The starting design is an antibody Fv that sits against a largely helical, arginine-rich surface of the phage gp6-like head-tail connector protein.

Target sequence: MAYTEETVLGIVKARLNRLAFDTSLDDYLGKRIEAADAELARIGIKLIAGNVDDEVLLADYVVWRYQNRDKNTGMPEWLRRARRERWLKERVQNDT

Starting design: VH: QVQLVQSGAEVKKPGASVKVSCKASGYTSTPGSMHWVRQAPGQGLEWMGEIFLKKGKINYNEKFNTRVTMTRDTSTSTVYMELSSLRSEDTAVYYCVLIEYDSYLKQYAYWGQGTTVTVSS VL: DIQLTQSPSFLSASVGDRVTITCSASTSSDNLEWYQQKPGKAPKLLIYTYNKLQSGVPSRFSGSGSGTEFTLTISSLQPEDFATYYCHQLIPTYSTFGQGTKLEIK

Here is the predicted structure of the unmutated complex.
């Protein structure tokens, strides 16, 4: 497991203004988290469990996907930049 | 400024091996990897693999089914690509390519001059 | 596996035309590059990180991307832009080139 799902879910729910005890979307958001992690893995980003920056990136990705689920809206530039910076960190780690 | 100088042209018979060298000079201290890319006459660019310069991790294109071996000599800043069991379809220009990133995430790509390998009976 | 399909494979255009070349990828990785290659020479990097212009490259070249579709645009074609263009996508363990687009001046 490349991330702590419970932690990421908590961040996603906070971003969506959902209270922690409101579990009505937990199953669905959990699947979105899995899908987002798989997408990042396909481009070569292996998130590190317990790494705050990685868990925030994953949560931001999920929030973007959720808020745009009924729209044809591209990824915000700030999120593209965060993903690109994380990808470059992966490259540096391959040479360490 | 970074310069990559490759070894000279080679003519080989089918079944032989070829080892192409790529010497880097003027390089910076930034992390990077050396890629090998070939181009058969009239054809497109084909990625063969990469070797990371500091730790020597290697990624191969599986198309070559272990016929490719990449090595490095850190004391001379030289990398090598060896292609074994040569076939006529291996006739191509072979390029080394250094890809680096600076602290501002700007990317640099430096290409060697190319090494022509001709495989003929 | 990463797969890149360029379109078109061949393009004929006049000086001053706006030219667009597309690259369809199997992943949405932002680490997509555009190279220009002239006969007998090594490729030259034009665009890195899908939309960043390399130093020394004329501003008539630009890159864009949405999802897995990436484009190279030349806003006003010049005679020196006759070349073959390649997209290249890199992930940490693998990379691949598109099949190329040959651009000829009418």
């Amino acid at each position: 497991m490349a991330y702590t799902e419970e932690t990421v879910l908590g961040i996603v729910k906070a971003r969506l203004n959902r209270l922690a005890f409101d579990t009505s979307l937990d199953d669905y958001l959990g699947k979105r988290i899995e899908a987002a992690d798989a997408e990042l893995a396909r481009i070569g980003i292996k998130l590190i469990a317990g790494n705050v920056d990685d868990e925030v990136l994953l949560a931001d990705y999920v929030v973007w996907r959720y808020q745009n689920r009924d729209k044809n809206t591209g990824m915000p530039e700030w999120l593209r930049r965060a993903r690109r910076e994380r990808w470059l960190k992966e490259r540096v780690q391959n040479d360490t | 400024q970074v310069q990559l100088v490759q070894s000279g042209a080679e003519v080989k018979k089918p079944g032989a091996s070829v080892k192409v060298s790529c010497k880097a000079s003027g390089y910076t201290s930034t992390p990077g990897s050396m890629h090998w890319v070939r181009q058969a006459p009239g054809q497109g660019l084909e990625w063969m693999g990469e070797i990371f310069l500091k730790k020597g991790k290697i990624n191969y294109n599986e198309k070559f089914n272990t016929r490719v071996t990449m090595t490095r000599d850190t004391s001379t800043s030289t990398v090598y690509m060896e292609l074994s069991s040569l076939r006529s379809e291996d006739t191509a220009v072979y390029y080394c390519v250094l890809i680096e990133y600076d602290s501002y995430l700007k990317q640099y790509a430096y290409w060697g001059q190319g090494t022509t390998v001709t495989v003929s009976s | 596996d990463i797969q890149l399909t360029q379109s078109p494979s061949f393009l004929s255009a006049s000086v001053g035309d706006r030219v667009t070349i597309t690259c369809s990828a199997s992943t949405s990785s932002d680490n997509l590059e555009w190279y220009q290659q002239k006969p007998g020479k090594a490729p030259k990097l034009l665009i890195y990180t899908y939309n960043k212009l390399q130093s020394g490259v004329p501003s008539r070249f630009s890159g864009s991307g949405s999802g897995t579709e990436f484009t190279l645009t030349i806003s006003s074609l010049q005679p020196e832009d006759f070349a073959t263009y390649y997209c290249h996508q890199l992930i940490p363990t693998y990379s691949t080139f598109g099949q190329g687009t040959k651009l000829e001046i009418k």

All structures and outcomes here are computational predictions, assessed at the binding interface rather than measured. Residues are numbered sequentially along each chain, and those called heavy or light belong to the binder.

The heavy chain holds the target's C-terminal end. Heavy E50 forms a salt bridge with target R91, while heavy F52, K54, K55 and K57 gather around target N94, D95 and T96. On the other side, light D30 pairs with target R80 and R83, light N31, L90 and P92 surround target W87, and light S29 and I91 rest against target I43. Each design modifies the best one so far, called the template.

## Design 1: light I91R

Light I91R is predicted to leave the binder about as potent as the template. The CDR-L3 isoleucine lies against target I43, whereas the arginine only grazes target R91. Light S28 and heavy K57 lose hydrogen bonds, but light P92 picks up contact with target I43, which may compensate. The substitution is not kept.

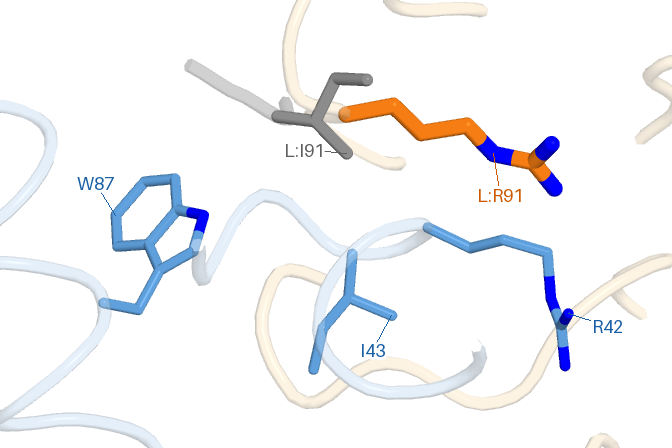
Light I91R near target R42, I43 and W87, with the old side chain gray, the new one orange and target residues blue. Here and below, any dashes link polar atoms that lie close in one sampled model; the description keeps to bonds found in a majority of the models.

## Design 2: light S28Y and N31Q

For light S28Y with N31Q, the computed consequence is a loss in complex formation. In the template's CDR-L1, light S28 hydrogen-bonds to target E39 and R83, and light N31 touches target W87. Neither replacement can be placed reliably. Tyrosine may be too bulky for the serine's site, but this pair cannot separate the causes. The template stands.

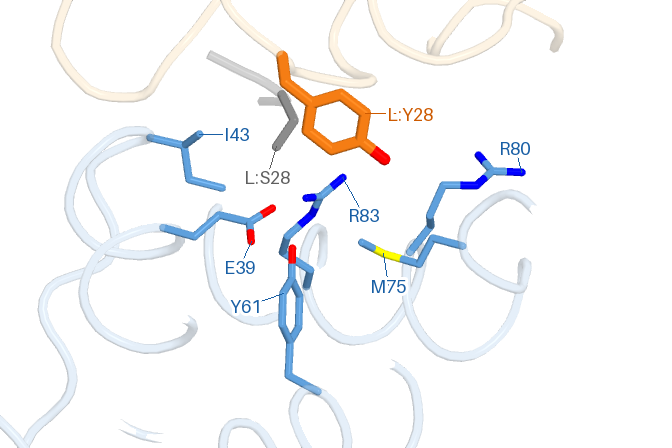
Light S28Y among target E39, I43, R80 and R83.

## Design 3: heavy F52Y and light N31Q

Heavy F52Y with light N31Q is expected to benefit binding. In CDR-H2, tyrosine preserves the ring's packing against target R91, N94 and D95 and, with its added hydroxyl, gains hydrogen bonds to target R91 and N94. Light Q31 stays against target W87, and the backbone of light G65 bonds to target R80. The tyrosine is a plausible explanation, though neither substitution is tested alone. Both enter the template.

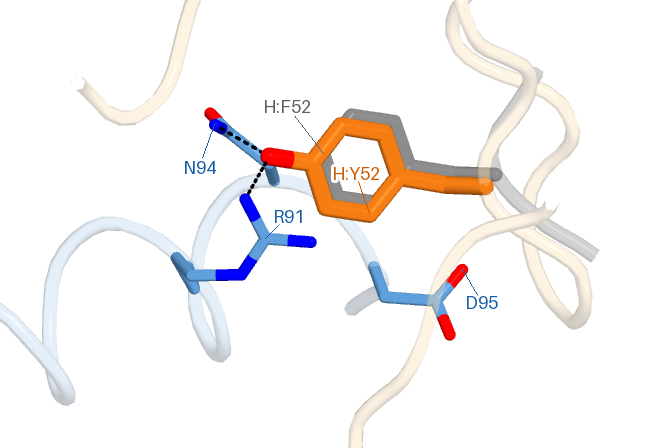
Heavy F52Y beside target R91, N94 and D95.

## Design 4: heavy P31D

With heavy P31D, predicted binding falls sharply. This CDR-H1 proline rests on target V92, and the aspartate has no dependable modelled position. A carboxylate is probably a poor partner for valine, which offers nothing to replace the water a charge must shed. Proline stays.

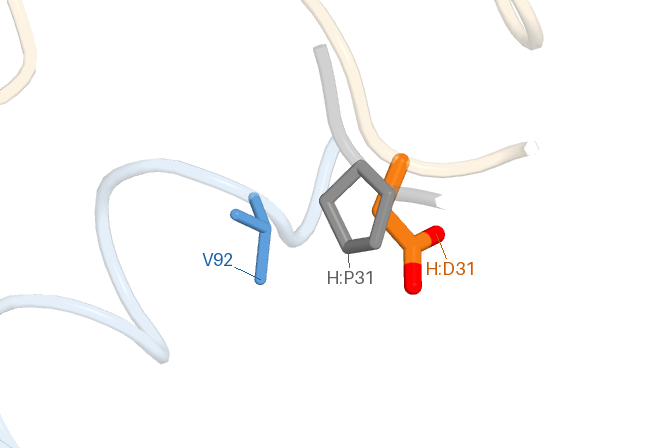
Heavy P31D next to target V92.

## Design 5: light Q31P

Light Q31P is predicted to make the binder far less potent than the template. Glutamine lies against target W87, while the proline's placement is uncertain. Proline restricts the backbone and lacks an amide hydrogen, so it may distort CDR-L1 right beside the salt bridges of light D30. Glutamine is retained.

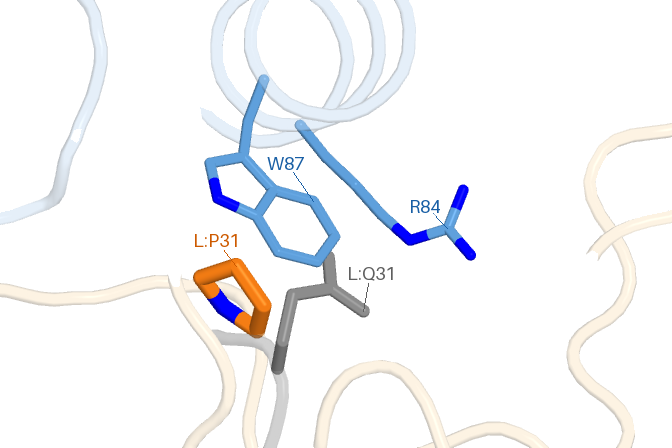
Light Q31P with target R84 and W87.

## Design 6: light D30W and I91F

Light D30W with I91F brings a large computed loss in complex formation. In the template, light D30 forms salt bridges with target R80, R83 and R84, and light I91 contacts target I43. Neither new ring is positioned with confidence. Removing the negative charge from an arginine cluster is a likely cost, although the two effects are entangled. The pair is dropped.

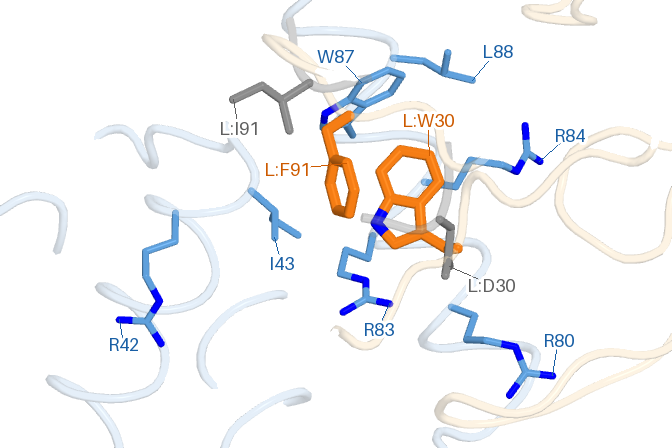
Light D30W and I91F amid target I43, R80, R83, R84 and W87.

## Design 7: light K52R

Light K52R is expected to be detrimental to binding. The CDR-L2 lysine already sits near a like charge, target R84, and arginine comes close to target R81 as well. The swap looks conservative but probably adds repulsion. The template keeps lysine.

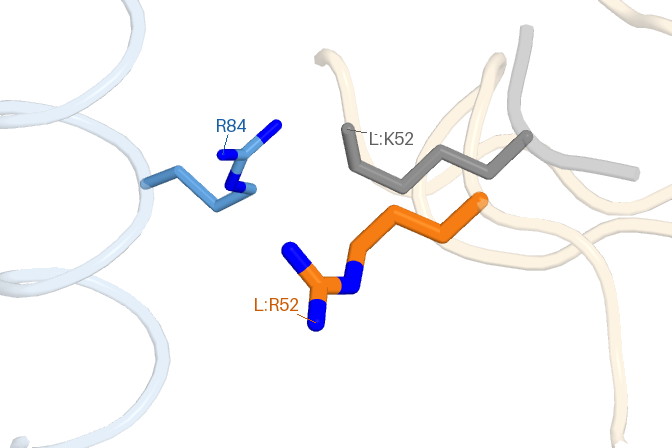
Light K52R near target R84.

## Design 8: light S28T

With light S28T, predicted binding stays about where it is. Threonine preserves the backbone hydrogen bond to target R83 and adds a side-chain bond to the same residue. Either small hydroxyl side chain seems to suit this site, and the extra bond brings no clear advantage. Serine remains.

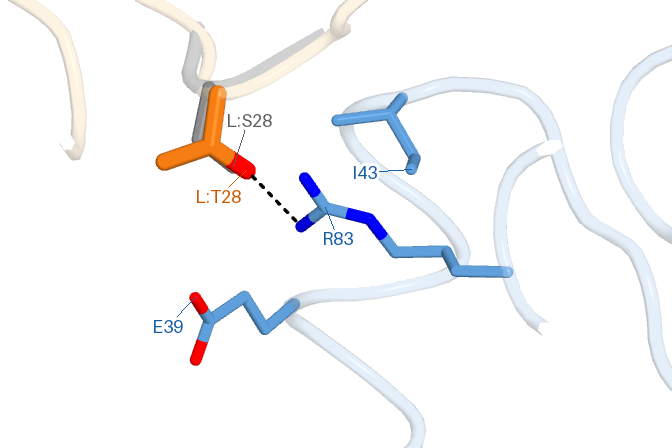
Light S28T alongside target E39, I43 and R83.

## Design 9: light P92I

Light P92I is predicted to render the binder more potent. Like the proline, this CDR-L3 isoleucine nestles against target G44, W87, E90 and R91, but its backbone also hydrogen-bonds to the backbone of target I43. Replacing proline frees an amide hydrogen, which probably allows that bond while the side chain maintains the packing. This design becomes the template.

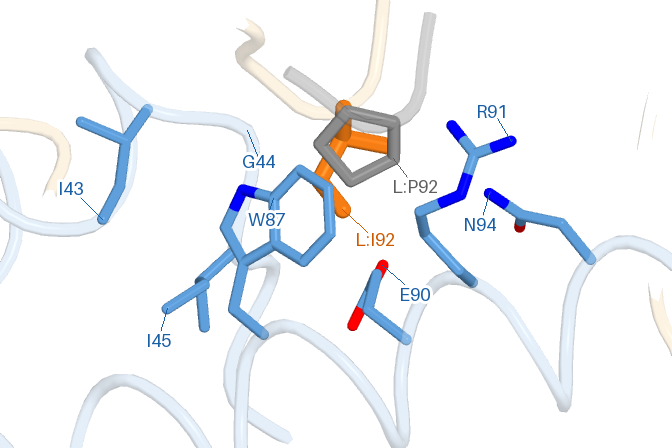
Light P92I among target I43, G44, W87, E90 and R91.

## Design 10: light S29D, T49I and L90W

The modelled consequence of light S29D, T49I and L90W together is a loss in complex formation. They keep their respective target partners, I43, R84 and W87, and heavy G32 and Y101 even gain hydrogen bonds. The contacts do not explain the decline, and no single substitution can be blamed. None is carried forward.

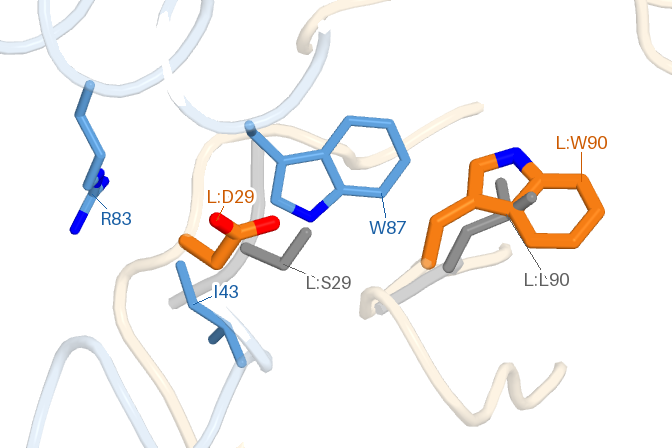
Light S29D and L90W with target I43, R83 and W87.

## Design 11: light I91F

On its own, light I91F is expected to harm binding. Phenylalanine keeps the contact with target I43 and adds a backbone hydrogen bond to target R91. Elsewhere, light Y50 gains a bond to target R80, while light S28 loses its backbone bond to target R83. The larger ring may unsettle neighbouring CDR-L1 in this template, which is left unchanged.

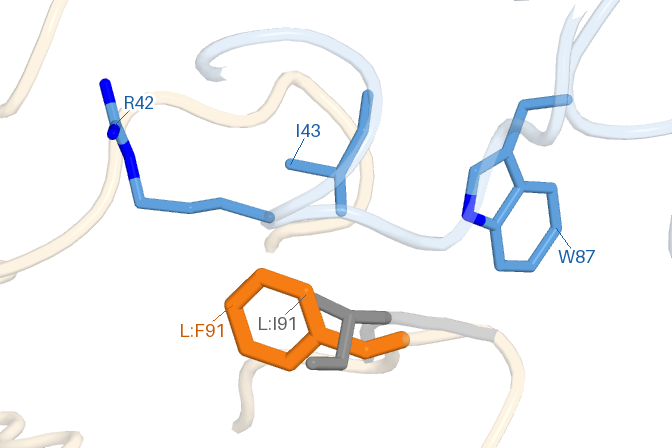
Light I91F beside target R42, I43 and W87.

## Design 12: heavy S103P, light Q31M and I91F

When heavy S103P joins light Q31M and I91F, predicted binding goes up. Light M31, flexible and nonpolar, lies against target R84 as well as W87. In CDR-H3, heavy P103 just brushes target L88, where serine has no consistent contact. Light F91 repeats its contacts from design 11.

Heavy Y101 also gains packing with target W87 and a hydrogen bond to target R91, and heavy G32 bonds to target D95. In exchange, heavy S33 loses its bond to target R91 and light T49 leaves target R84. Since light I91F alone is unfavorable, the gain presumably depends on one or both companions. All three enter the template.

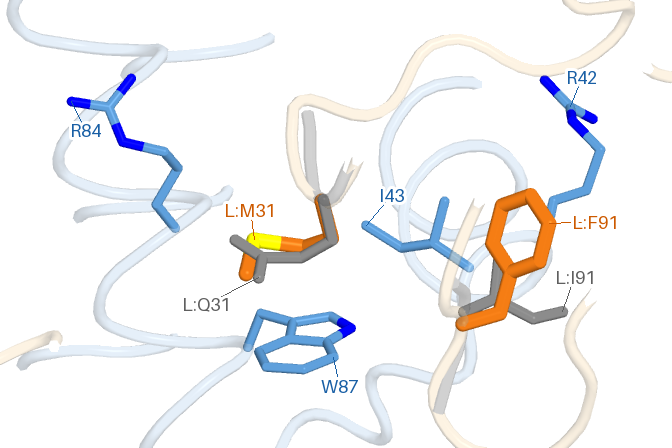
Light I91F and Q31M near target R42, I43, R84 and W87.

## Design 13: heavy S33R

Heavy S33R is predicted to make the binder less potent. The small CDR-H1 serine hardly reaches target R91, whereas arginine presses against it, bringing like charges together. A salt bridge to target D95 appears, but heavy E50 loses its bridge to target R91, and heavy Y52 loses its hydrogen bonds to target R91 and N94. That disruption probably outweighs the new pairing, and serine stays.

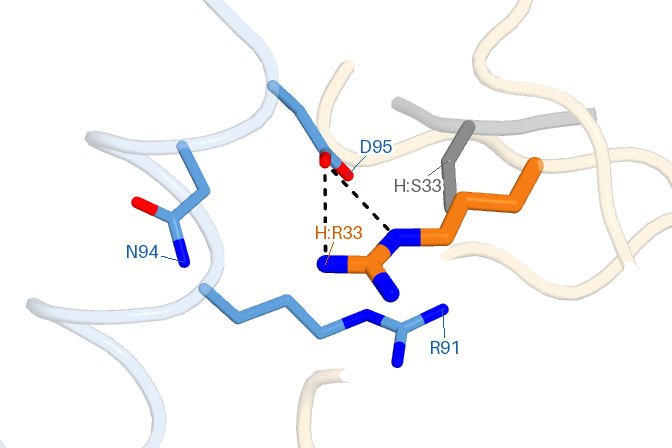
Heavy S33R with target R91, N94 and D95.

## Design 14: light D30Y

For light D30Y, the computed result is a large loss in complex formation. The salt bridges to target R80, R83 and R84 vanish, leaving tyrosine in faint contact with target R83, and light S28 loses a hydrogen bond there too. This single substitution supports the suspicion from design 6 that the cluster needs a negative partner. Aspartate is retained.

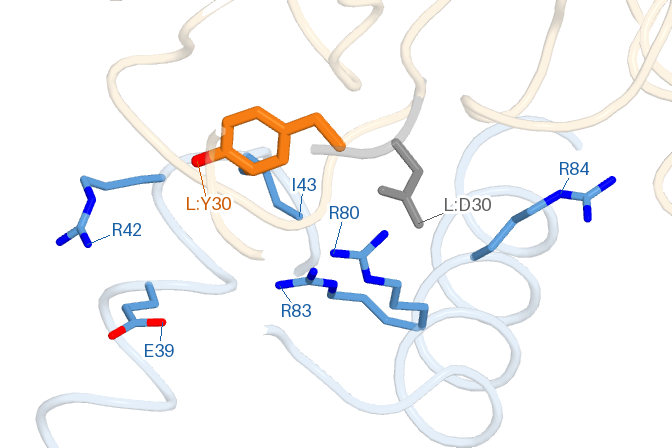
Light D30Y among target I43, R80, R83 and R84.

## Design 15: heavy K55Q

Heavy K55Q is expected to be roughly neutral for binding. Glutamine reproduces the CDR-H2 lysine's backbone hydrogen bond to target D95 and its packing against target D95 and T96. Neither interaction requires a positive charge, which may explain the tolerance. The template is unchanged.

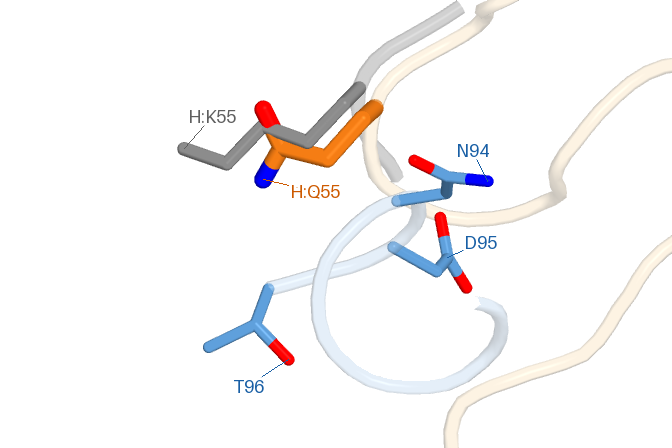
Heavy K55Q alongside target N94, D95 and T96.

## Design 16: heavy P31L

With heavy P31L, modelled binding holds about steady. Proline rests on target V92 and T96, while leucine only skims V92. Heavy S33 regains its hydrogen bond to target R91 as heavy G32, Y52 and Y101 lose bonds, so the contacts do not readily explain the tie. Compared with aspartate in design 4, a nonpolar replacement seems easier to accommodate. Proline remains.

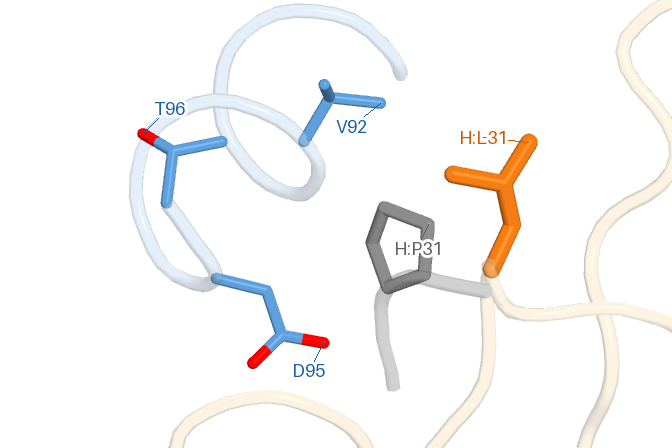
Heavy P31L near target V92, D95 and T96.

## Design 17: light S29N

Light S29N is predicted to render the binder more potent than the template. The CDR-L1 serine makes only glancing contact with target I43 and R83. Asparagine settles against target I43, and light T49 returns to target R84. A slightly larger, uncharged side chain may fit better here; the similarly sized aspartate in design 10 comes with other substitutions and cannot be judged separately. Asparagine is kept.

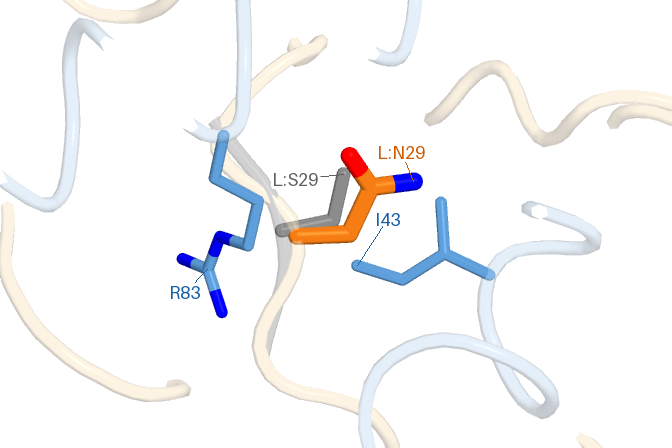
Light S29N beside target I43 and R83.

## What the target favors

Design 17 is the best overall, with a confidently modelled interface and far better predicted binding than the start. It carries heavy F52Y and S103P with light S29N, N31M, I91F and P92I.

Final design: VH: QVQLVQSGAEVKKPGASVKVSCKASGYTSTPGSMHWVRQAPGQGLEWMGEIYLKKGKINYNEKFNTRVTMTRDTSTSTVYMELSSLRSEDTAVYYCVLIEYDPYLKQYAYWGQGTTVTVSS VL: DIQLTQSPSFLSASVGDRVTITCSASTSNDMLEWYQQKPGKAPKLLIYTYNKLQSGVPSRFSGSGSGTEFTLTISSLQPEDFATYYCHQLFITYSTFGQGTKLEIK

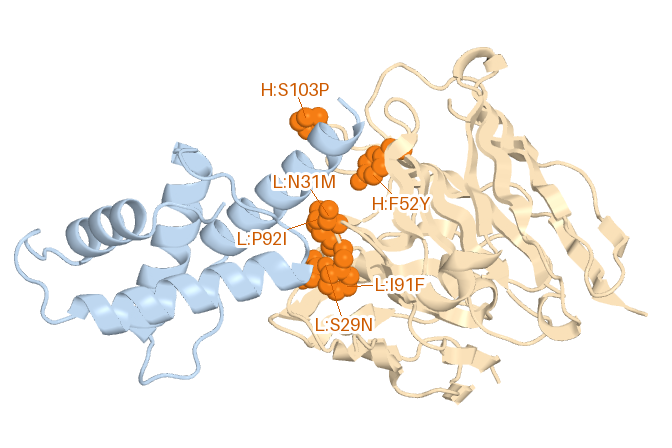
The whole final complex, with the target pale blue, the binder pale orange and side chains that differ from the start as orange spheres.

On the light chain, the predictions strongly favor aspartate at position 30, facing target R80, R83 and R84. Around it they favor a small hydroxyl residue at light 28, asparagine at light 29, and nonpolar packing over target I43 and W87 from light 31 and 90 through 92. Light 92 appears to benefit from a free backbone amide. Light M31, light F91 and heavy P103 are supported only as a combination.

On the heavy chain, the favored arrangement surrounds target R91 with acidic E50 and the tyrosines Y52 and Y101. Backbone groups of heavy 32, 54 and 55 hold target D95, and a nonpolar residue at heavy 31 suits target V92.

The predictions argue against aromatic replacements for light D30, proline at light 31, aspartate at heavy 31, and arginine at heavy 33 or light 52, where it meets the target's own positive charges.